# Mutating a minibinder against a DUF1801 protein

The starting design is a minibinder of 65 residues with three helices. It lays its third helix across strands and loops of the target, a DUF1801 domain-containing protein from Micrococcales.

Target sequence: MPGGRVRVPRRAPGPPRRGRRPSDPAARIRTRSRAVGGTIVGVGTIGDYLAGLEADQRAALQHVVDVAARLAPEAEEGTSYGMPALRLDGRPLVGVTAAAKHLSLFPFSPAVVEAVAPDLDGFSLSKGTIRFTVERQVPDAVLERVVALRLAELRA

Starting design: MLSEEEIKKIMEETIEDAIKRNGLPKSKEIIEILLKAKEKMLEKFKGEKDAFKVSLVFDNYLDNL

Folding the sequences together gives this model.
């Protein structure tokens, strides 16, 4: 069945389900993904990774993922360079991890980090990494700019 | 350009070789050893894009030690 359909290859060719059953673990996972409001977030690599984190770390990284999914709703969860990442047409858009003493945002672009660095005074930066904490998160305006700049690179 | 798999393999081999040469040191010592191994390995790259990708996976590994 994998590639047999003309329009979209589907693993589940049936129509949309008529309703949701809250006690079904699969339905709860799919519902959580839809509640995030983007593409399928919370099912797959990023969702599995976030589920293993402490609640405050999970919420902080989920927010990063939610902003990115809002700006690029066609992006898909995956792995890039061993990091949980949203991907666009097979290319990494943004990635996230939690370490012992900080959280990380990966734009996969040294030019993007360089462009937003003036707005990130007090944050620890590498060429491909923006580090933050639950206590001091990346301001939403900067986070949106990171994603927009990376999207522009991918769409060029 | 190197694939993502090749980038990860380069990092893993560099780390493994550094540990074999130096033993299994304490946490602070291993970071310094791996940073030196990273910089020596990066000297072999001529392309900026591949060097960035290797550095990215190295930095993420070091951040998680």
């Amino acid at each position: 069945m994998p590639g047999g359909r003309v329009r979209v290859p589907r693993r589940a060719p049936g129509p949309p389900r008529r309703g949701r059953r809250p006690s079904d673990p699969a339905a709860r996972i799919r519902t959580r993904s839809r509640a995030v409001g983007g593409t399928i977030v919370g099912v797959g690599t990023i969702g599995d990774y976030l589920a293993g984190l402490e609640a405050d770390q999970r919420a902080a990284l989920q927010h990063v993922v939610d902003v990115a999914a809002r700006l690029a709703p066609e992006a898909e969860e995956g792995t890039s360079y061993g990091m949980p990442a949203l991907r666009l047409d097979g290319r990494p858009l943004v990635g996230v991890t939690a370490a012992a003493k900080h959280l990380s945002l990966f734009p996969f672009s040294p030019a993007v980090v360089e462009a937003v660095a003036p707005d990130l005074d007090g944050f620890s930066l590498s060429k491909g990494t923006i580090r933050f904490t639950v206590e001091r998160q990346v301001p939403d305006a900067v986070l949106e700019r990171v994603v927009a700049l990376r999207l522009a690179e991918l769409r060029a | 350009m190197l694939s993502e798999e090749e980038i990860k393999k380069i990092m893993e081999e560099t780390i493994e070789d550094a540990i074999k040469r130096n033993g299994l040191p304490k946490s602070k010592e291993i970071i310094e050893i791996l940073l030196k191994a990273k910089e020596k390995m990066l000297e072999k790259f001529k392309g900026e894009k591949d060097a960035f990708k290797v550095s990215l996976v190295f930095d993420n590994y070091l951040d998680n030690l």

On that helix, Phe52 sits against the target's Phe108, Ser109, Pro110, Lys127 and Gly128, while Leu56 meets the target's Met83, Phe106, Phe108 and Gly128. Further along, Asn60 touches target Met83, and Asp63 rests against target His102 and forms a salt bridge with target Arg131. The binder's Glu4, Ile7, Lys53 and Val57 gather around Tyr81, in a target loop.

All structures and binding outcomes here are predictions from a computer model, with no measurement behind them.

## Methionine in place of Ser55

What does methionine do in place of the binder's Ser55, on helix 3?

Result: Predicted binding is weaker. Serine has no steady contact with the target, so no lost interaction explains this, and the model cannot place the mutant reliably. The starting design stays.

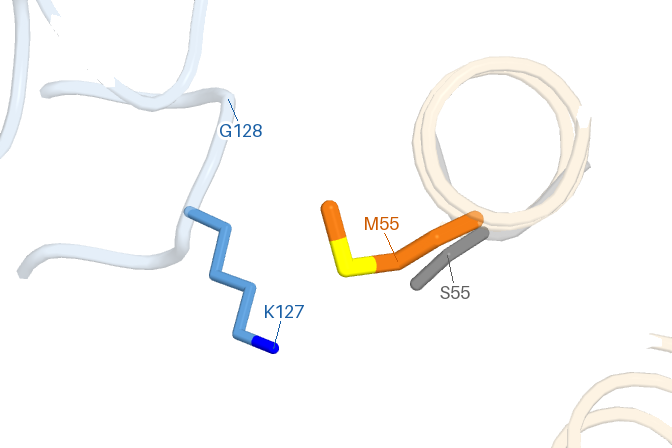
Methionine (orange) in place of Ser55 (gray), with target Lys127 and Gly128 (blue). Here and below, any dashes link polar atoms that lie close in one sampled model; some don't hold up in repeat predictions, and the text doesn't count them.

## Glutamine in place of Asn60

How does a longer amide fare on helix 3, with glutamine in place of Asn60?

Result: The calculation disfavors it. Asparagine touches target Met83, whereas the glutamine design has no dependable bound position. Since the amide is retained, the extra length or flexibility may be the difficulty.

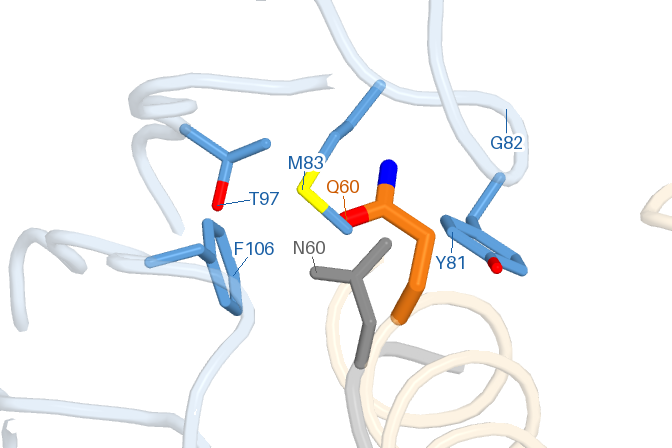
Glutamine in place of Asn60, with target Met83, Thr97 and Phe106.

## Tryptophan in place of Phe52, histidine in place of Leu56

What if helix 3 carries both tryptophan in place of Phe52 and histidine in place of Leu56?

Result: The modelled interface deteriorates sharply, and the binder's placement becomes uncertain. The original pair flanks target Phe108. Tryptophan may be too bulky there, or histidine too polar, but their effects cannot be separated.

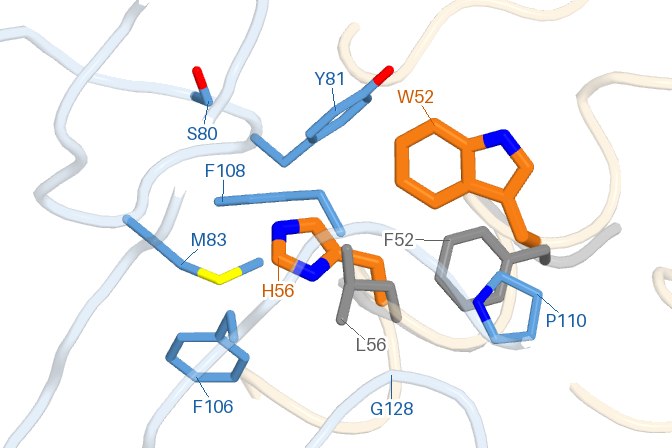
Tryptophan and histidine in place of Phe52 and Leu56, overlaid on the earlier pose with target Met83, Phe106, Phe108 and Pro110.

## Glutamate in place of Asn64

What follows from a negative charge near the end of helix 3, with glutamate in place of Asn64?

Result: The mutation is predicted to impair binding. Asparagine only grazes target Ala98 and Ala99, and the mutant yields no trustworthy complex, so the contacts say little about why.

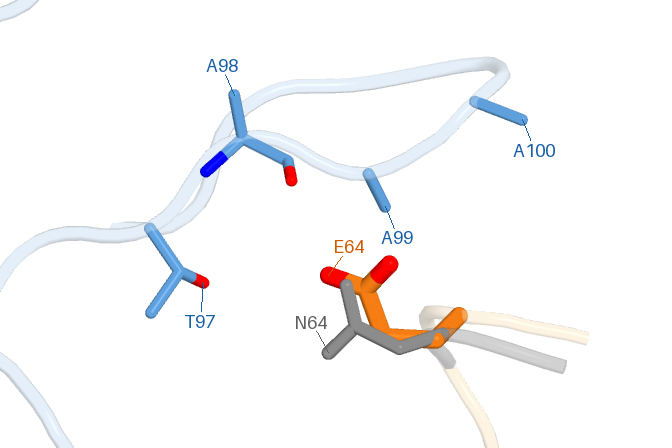
Glutamate in place of Asn64, overlaid on the earlier pose with target Ala98 and Ala99.

## Aspartate in place of Glu4

On helix 1, aspartate in place of Glu4 keeps the charge and removes one carbon. Which way does binding move?

Result: It is predicted to weaken, with no clear binding geometry. Glutamate lies against target Ser80 and Tyr81 and hydrogen bonds to the latter's backbone. Aspartate may be too short to do the same.

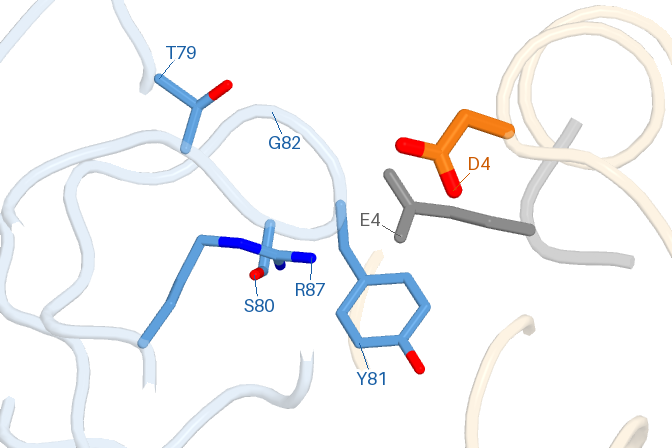
Aspartate in place of Glu4, with target Ser80 and Tyr81.

## Methionine in place of Phe52, serine in place of Asp63

What comes of pairing methionine in place of Phe52 with serine in place of Asp63, three turns along helix 3?

Result: The pair is strongly disfavored by the calculation, which cannot settle the binder on the target. It removes both the ring beside target Phe108 and Pro110 and the charge that pairs with target Arg131. Either loss could be responsible.

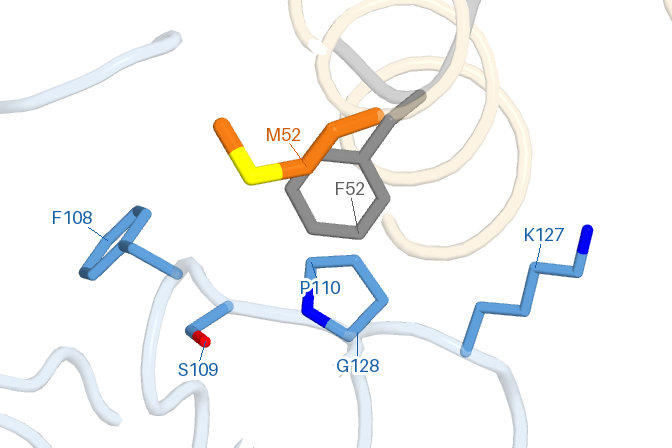
Methionine in place of Phe52, overlaid on the earlier pose with target Phe108, Pro110 and Lys127.

## Arginine in place of Phe52, valine in place of Leu56

How does helix 3 perform with arginine in place of Phe52 and valine in place of Leu56?

Result: Predicted binding is much weaker, and no reliable arrangement emerges. Arginine brings charge to a largely nonpolar patch, while valine has less reach than leucine toward target Met83 and Phe106. One or both may spoil the packing.

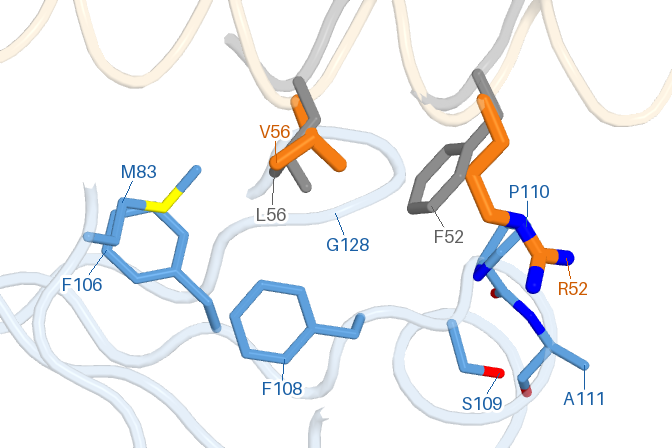
Arginine and valine in place of Phe52 and Leu56, overlaid on the earlier pose with target Met83, Phe106, Phe108 and Pro110.

## Phenylalanine in place of Asp63

What happens when an acid on helix 3 becomes aromatic, with phenylalanine in place of Asp63?

Result: This is predicted to destabilize the complex greatly, leaving its geometry in doubt. Aspartate touches target His102 and pairs with target Arg131. Phenylalanine cannot form that salt bridge, which suggests that charge serves better than bulk here.

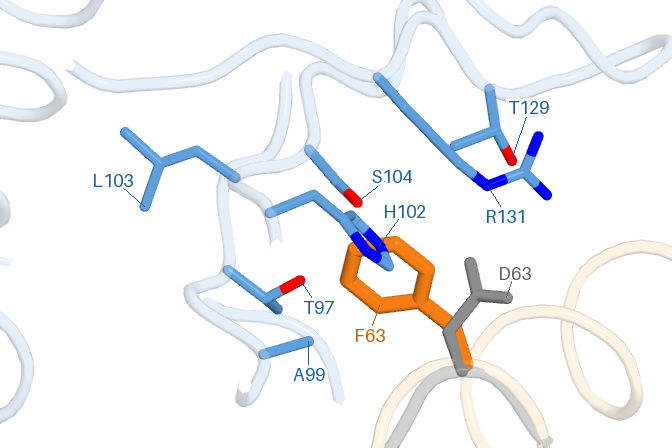
Phenylalanine in place of Asp63, overlaid on the earlier pose with target His102 and Arg131.

## Asparagine in place of Leu56

Asparagine in place of Leu56 puts a polar group of similar size on helix 3. What is the effect?

Result: The modelled interface deteriorates severely, and the binder finds no convincing seat. Leucine lies among target Met83, Phe106 and Phe108, where an amide would probably shed water without gaining hydrogen bonds in return.

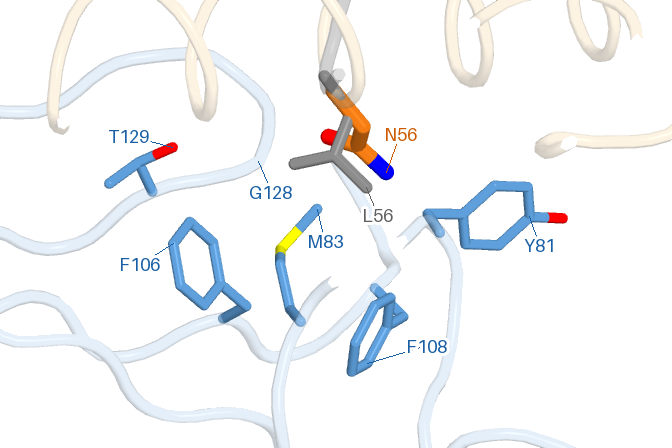
Asparagine in place of Leu56, overlaid on the earlier pose with target Met83, Phe106 and Phe108.

## Glutamate in place of Lys28

What does a charge reversal on helix 2 do, with glutamate in place of Lys28?

Result: The calculation heavily disfavors it and gives no dependable placement. Lys28 has no steady partner on the target, so the contacts do not explain this. The starting design remains the best design so far.

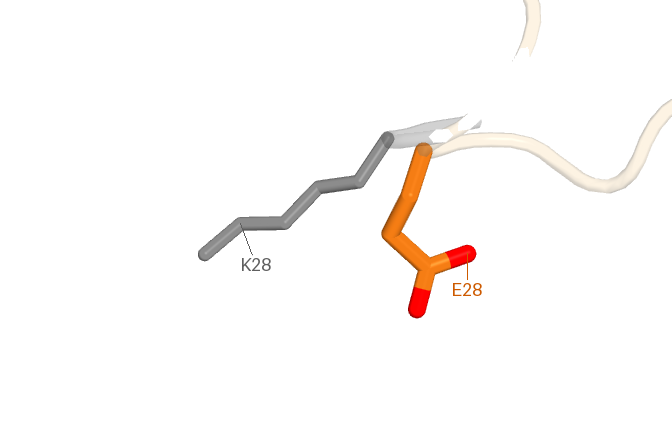
Glutamate in place of Lys28, overlaid on the earlier pose, with no target residue close enough to draw.

## Alanine in place of Leu35, histidine in place of Asn60

What about alanine in place of Leu35 on helix 2, together with histidine in place of Asn60 on helix 3?

Result: The modelled interface improves, and the binder shifts on the target. Histidine keeps asparagine's contact with target Met83 and adds target Thr97, perhaps because its flat ring covers more of these strands. Position 35 has no steady target contact before or after, though this design cannot divide the credit. Both mutations are carried forward.

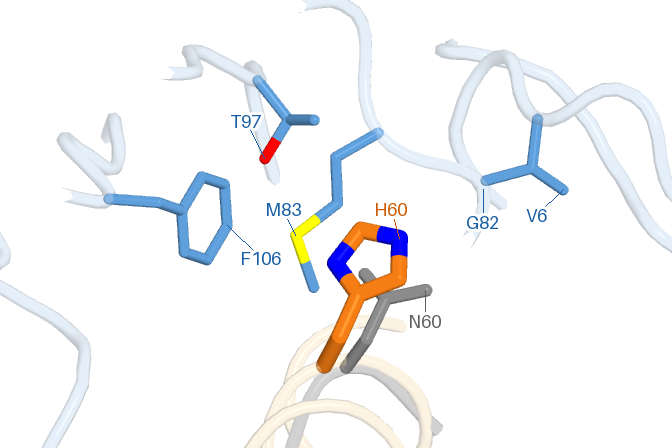
Histidine in place of Asn60, with the old binder overlaid on the new pose beside target Met83, Thr97 and Phe106.

## Glutamate in place of Lys38, glutamine in place of Asn64

How does this new design respond to glutamate in place of Lys38 on helix 2 and glutamine in place of Asn64 on helix 3?

Result: Predicted binding is far weaker, with the bound position unresolved. Lys38 makes no steady target contact and Asn64 only brushes target Ala98 and Ala99, so the cause is unclear. Neither mutation is kept.

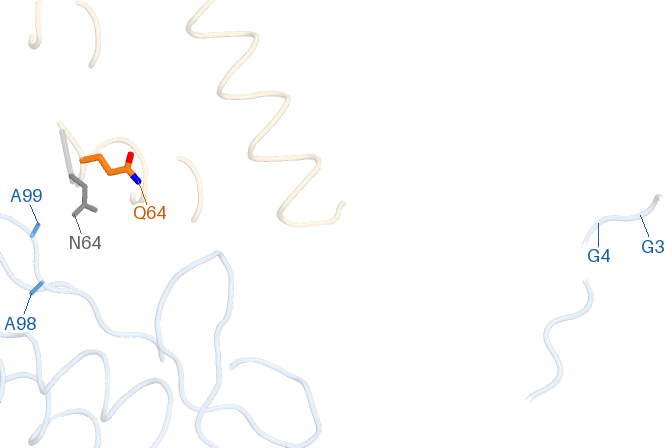
Glutamine in place of Asn64, with target Ala98 and Ala99.

## Isoleucine in place of Leu24

Isoleucine in place of Leu24 moves a side-chain branch in a binder loop. What follows?

Result: The mutation is predicted to impair binding substantially and is dropped. Neither residue steadily touches the target, yet the binder moves. Its Asp63 gains a hydrogen bond to target His102, while Ile7 loses target Tyr81 and Phe52 loses target Lys127. The loop may influence how the helices are presented.

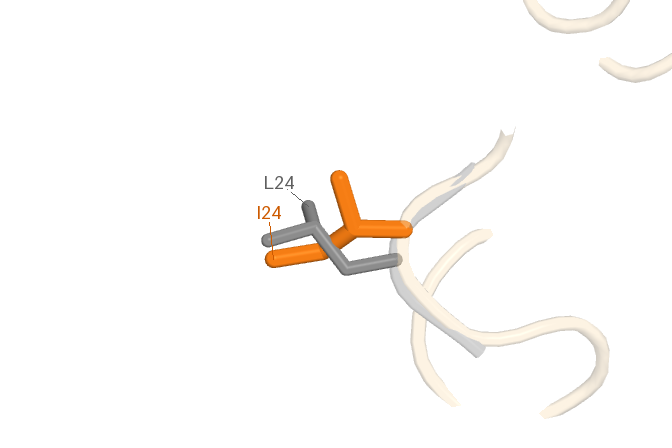
Isoleucine in place of Leu24, with the old binder overlaid on the new pose and no target residue near enough to draw.

## Tyrosine in place of Ala18

What does a much larger side chain do on helix 1, with tyrosine in place of Ala18?

Result: Predicted binding is much stronger. Like alanine, tyrosine has no steady target contact, so it probably acts indirectly, through the accompanying shift in the binder's position. The binder's Asp59 gains a hydrogen bond to target Ser126, and its Arg21 comes against target Arg131 despite their like charges. Meanwhile, its Glu4 and Ile7 let go of target Tyr81. Tyr18 joins Ala35 and His60 in the best design so far.

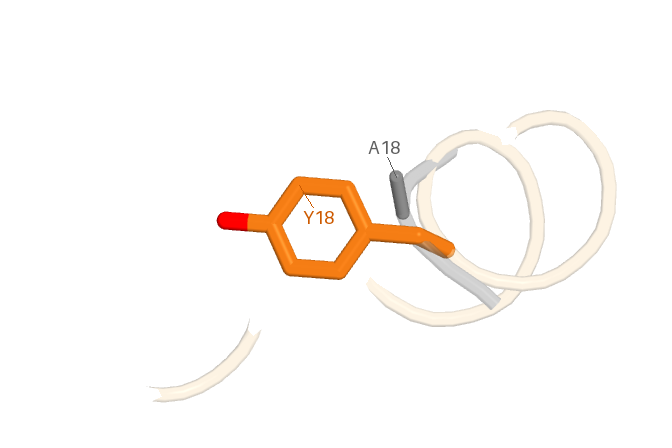
Tyrosine in place of Ala18, with the old binder overlaid on the new pose and no target residue within drawing range.

## Glutamine in place of Asp59

How does this design fare with a neutral amide on helix 3, glutamine in place of Asp59?

Result: The mutation is predicted to destabilize the complex markedly, and the model is unsure where the binder sits. Aspartate hydrogen bonds to target Ser126 and Thr129 and forms a salt bridge with target Arg131. Longer and uncharged, glutamine probably cannot sustain that network.

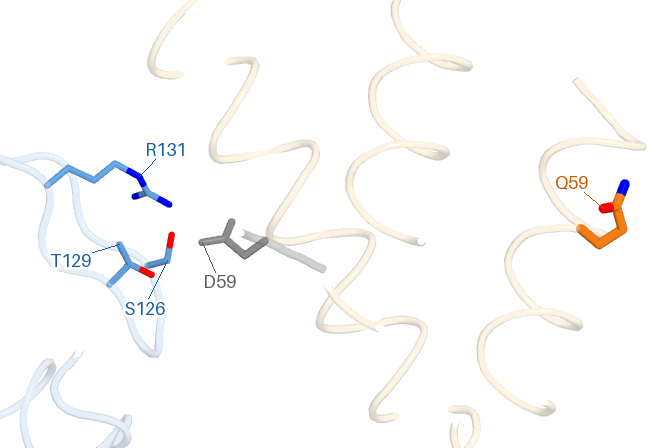
Glutamine in place of Asp59, overlaid on the earlier pose with target Ser126, Thr129 and Arg131.

## Lysine in place of Asn64

What does a positive charge do near the end of helix 3, with lysine in place of Asn64?

Result: The calculation strongly disfavors it and finds no reliable complex. Asparagine's faint contact with target Ala98 and Ala99 hardly explains this. Glutamate is also disfavored here, so the sign of the charge is unlikely to be the whole reason.

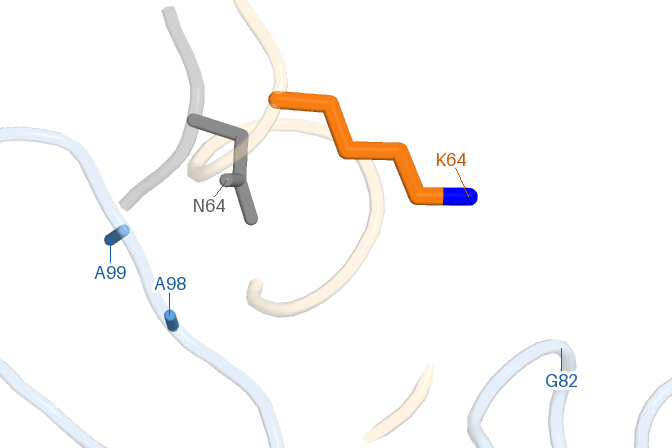
Lysine in place of Asn64, with target Gly82, Ala98 and Ala99.

## Threonine in place of Phe52

What happens on helix 3 with threonine in place of Phe52 as the only new mutation?

Result: Predicted binding is much weaker, and the placement is uncertain. Phenylalanine spans target Phe108, Ser109, Pro110, Lys127 and Gly128. Small, polar threonine probably cannot cover that surface, and this time the loss can be traced to position 52 alone.

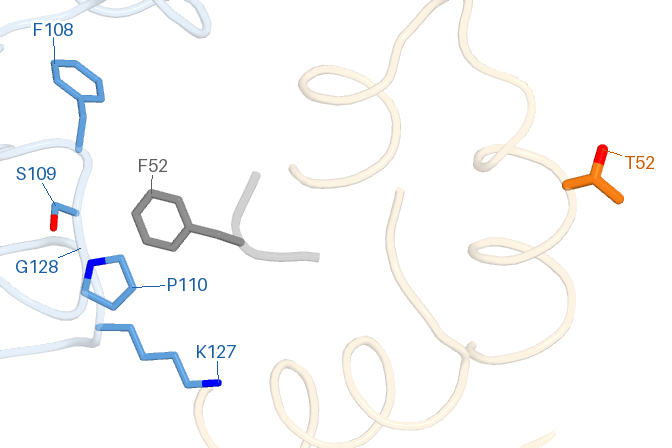
Threonine in place of Phe52, overlaid on the earlier pose with target Phe108, Pro110 and Lys127.

## Asparagine in place of His60

What if helix 3 regains its original residue, asparagine in place of His60, while Tyr18 and Ala35 remain?

Result: The modelled interface deteriorates greatly. Histidine by now touches target Met83, Thr97 and Phe106, whereas asparagine reaches only Met83. This isolates histidine's contribution in the present design and suggests that its broader packing matters. His60 stays.

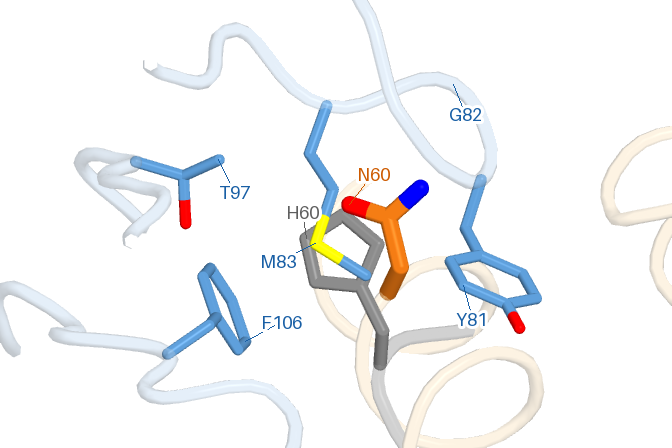
Asparagine in place of His60, with target Met83, Thr97 and Phe106.

## Tyrosine in place of Arg21

What comes of exchanging a positive charge for a ring on helix 1, with tyrosine in place of Arg21?

Result: It is predicted to impair binding severely, leaving no well-defined complex. The binder's arginine lies against target Arg131, so removing it might seem to relieve repulsion. Arginines can stack, however, and that packing may outweigh the cost, especially with the binder's Asp59 and Asp63 offsetting the charge.

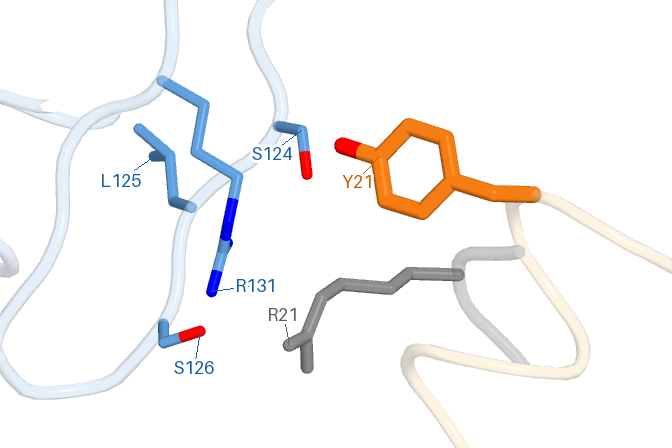
Tyrosine in place of Arg21, overlaid on the earlier pose with target Ser124, Ser126 and Arg131.

## The final design and what the target wants

The best design overall has tyrosine in place of Ala18, alanine in place of Leu35 and histidine in place of Asn60. Its predicted binding is far stronger than that of the starting design, and its interface is modelled with confidence.

Final design: MLSEEEIKKIMEETIEDYIKRNGLPKSKEIIEILAKAKEKMLEKFKGEKDAFKVSLVFDHYLDNL

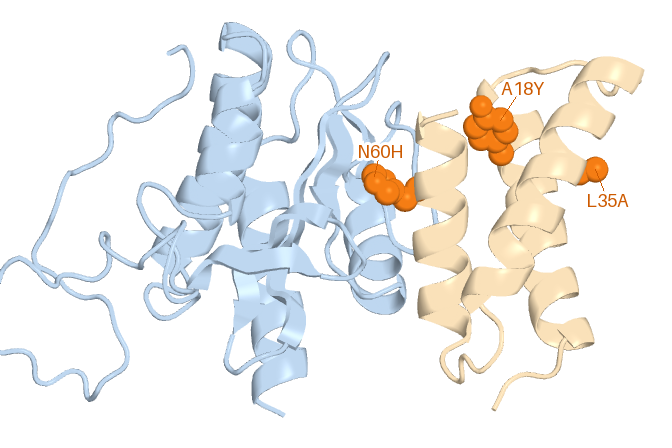
The final complex, with the target pale blue, the binder pale orange and the side chains that differ from the start as orange spheres.

The predictions favor a binder whose third helix offers a nonpolar patch beside an acidic one. Phenylalanine at 52 and leucine at 56 cover the surface around target Phe108, and histidine at 60 extends the packing over target Met83, Thr97 and Phe106. Aspartates at 59 and 63 both pair with target Arg131, against which the binder's Arg21 is preferred to tyrosine. The binder's Lys53 and Val57 touch target Tyr81, although no mutation tests them.

The calculation disfavors a small polar residue at 52, an amide at 56 or 60, and the neutral replacements tried for either aspartate. At 64, it prefers asparagine to glutamate or lysine. Away from the interface, it favors tyrosine at 18 and keeping Leu24, Lys28 and Ser55, so a binder position without steady target contacts should not be assumed free to vary.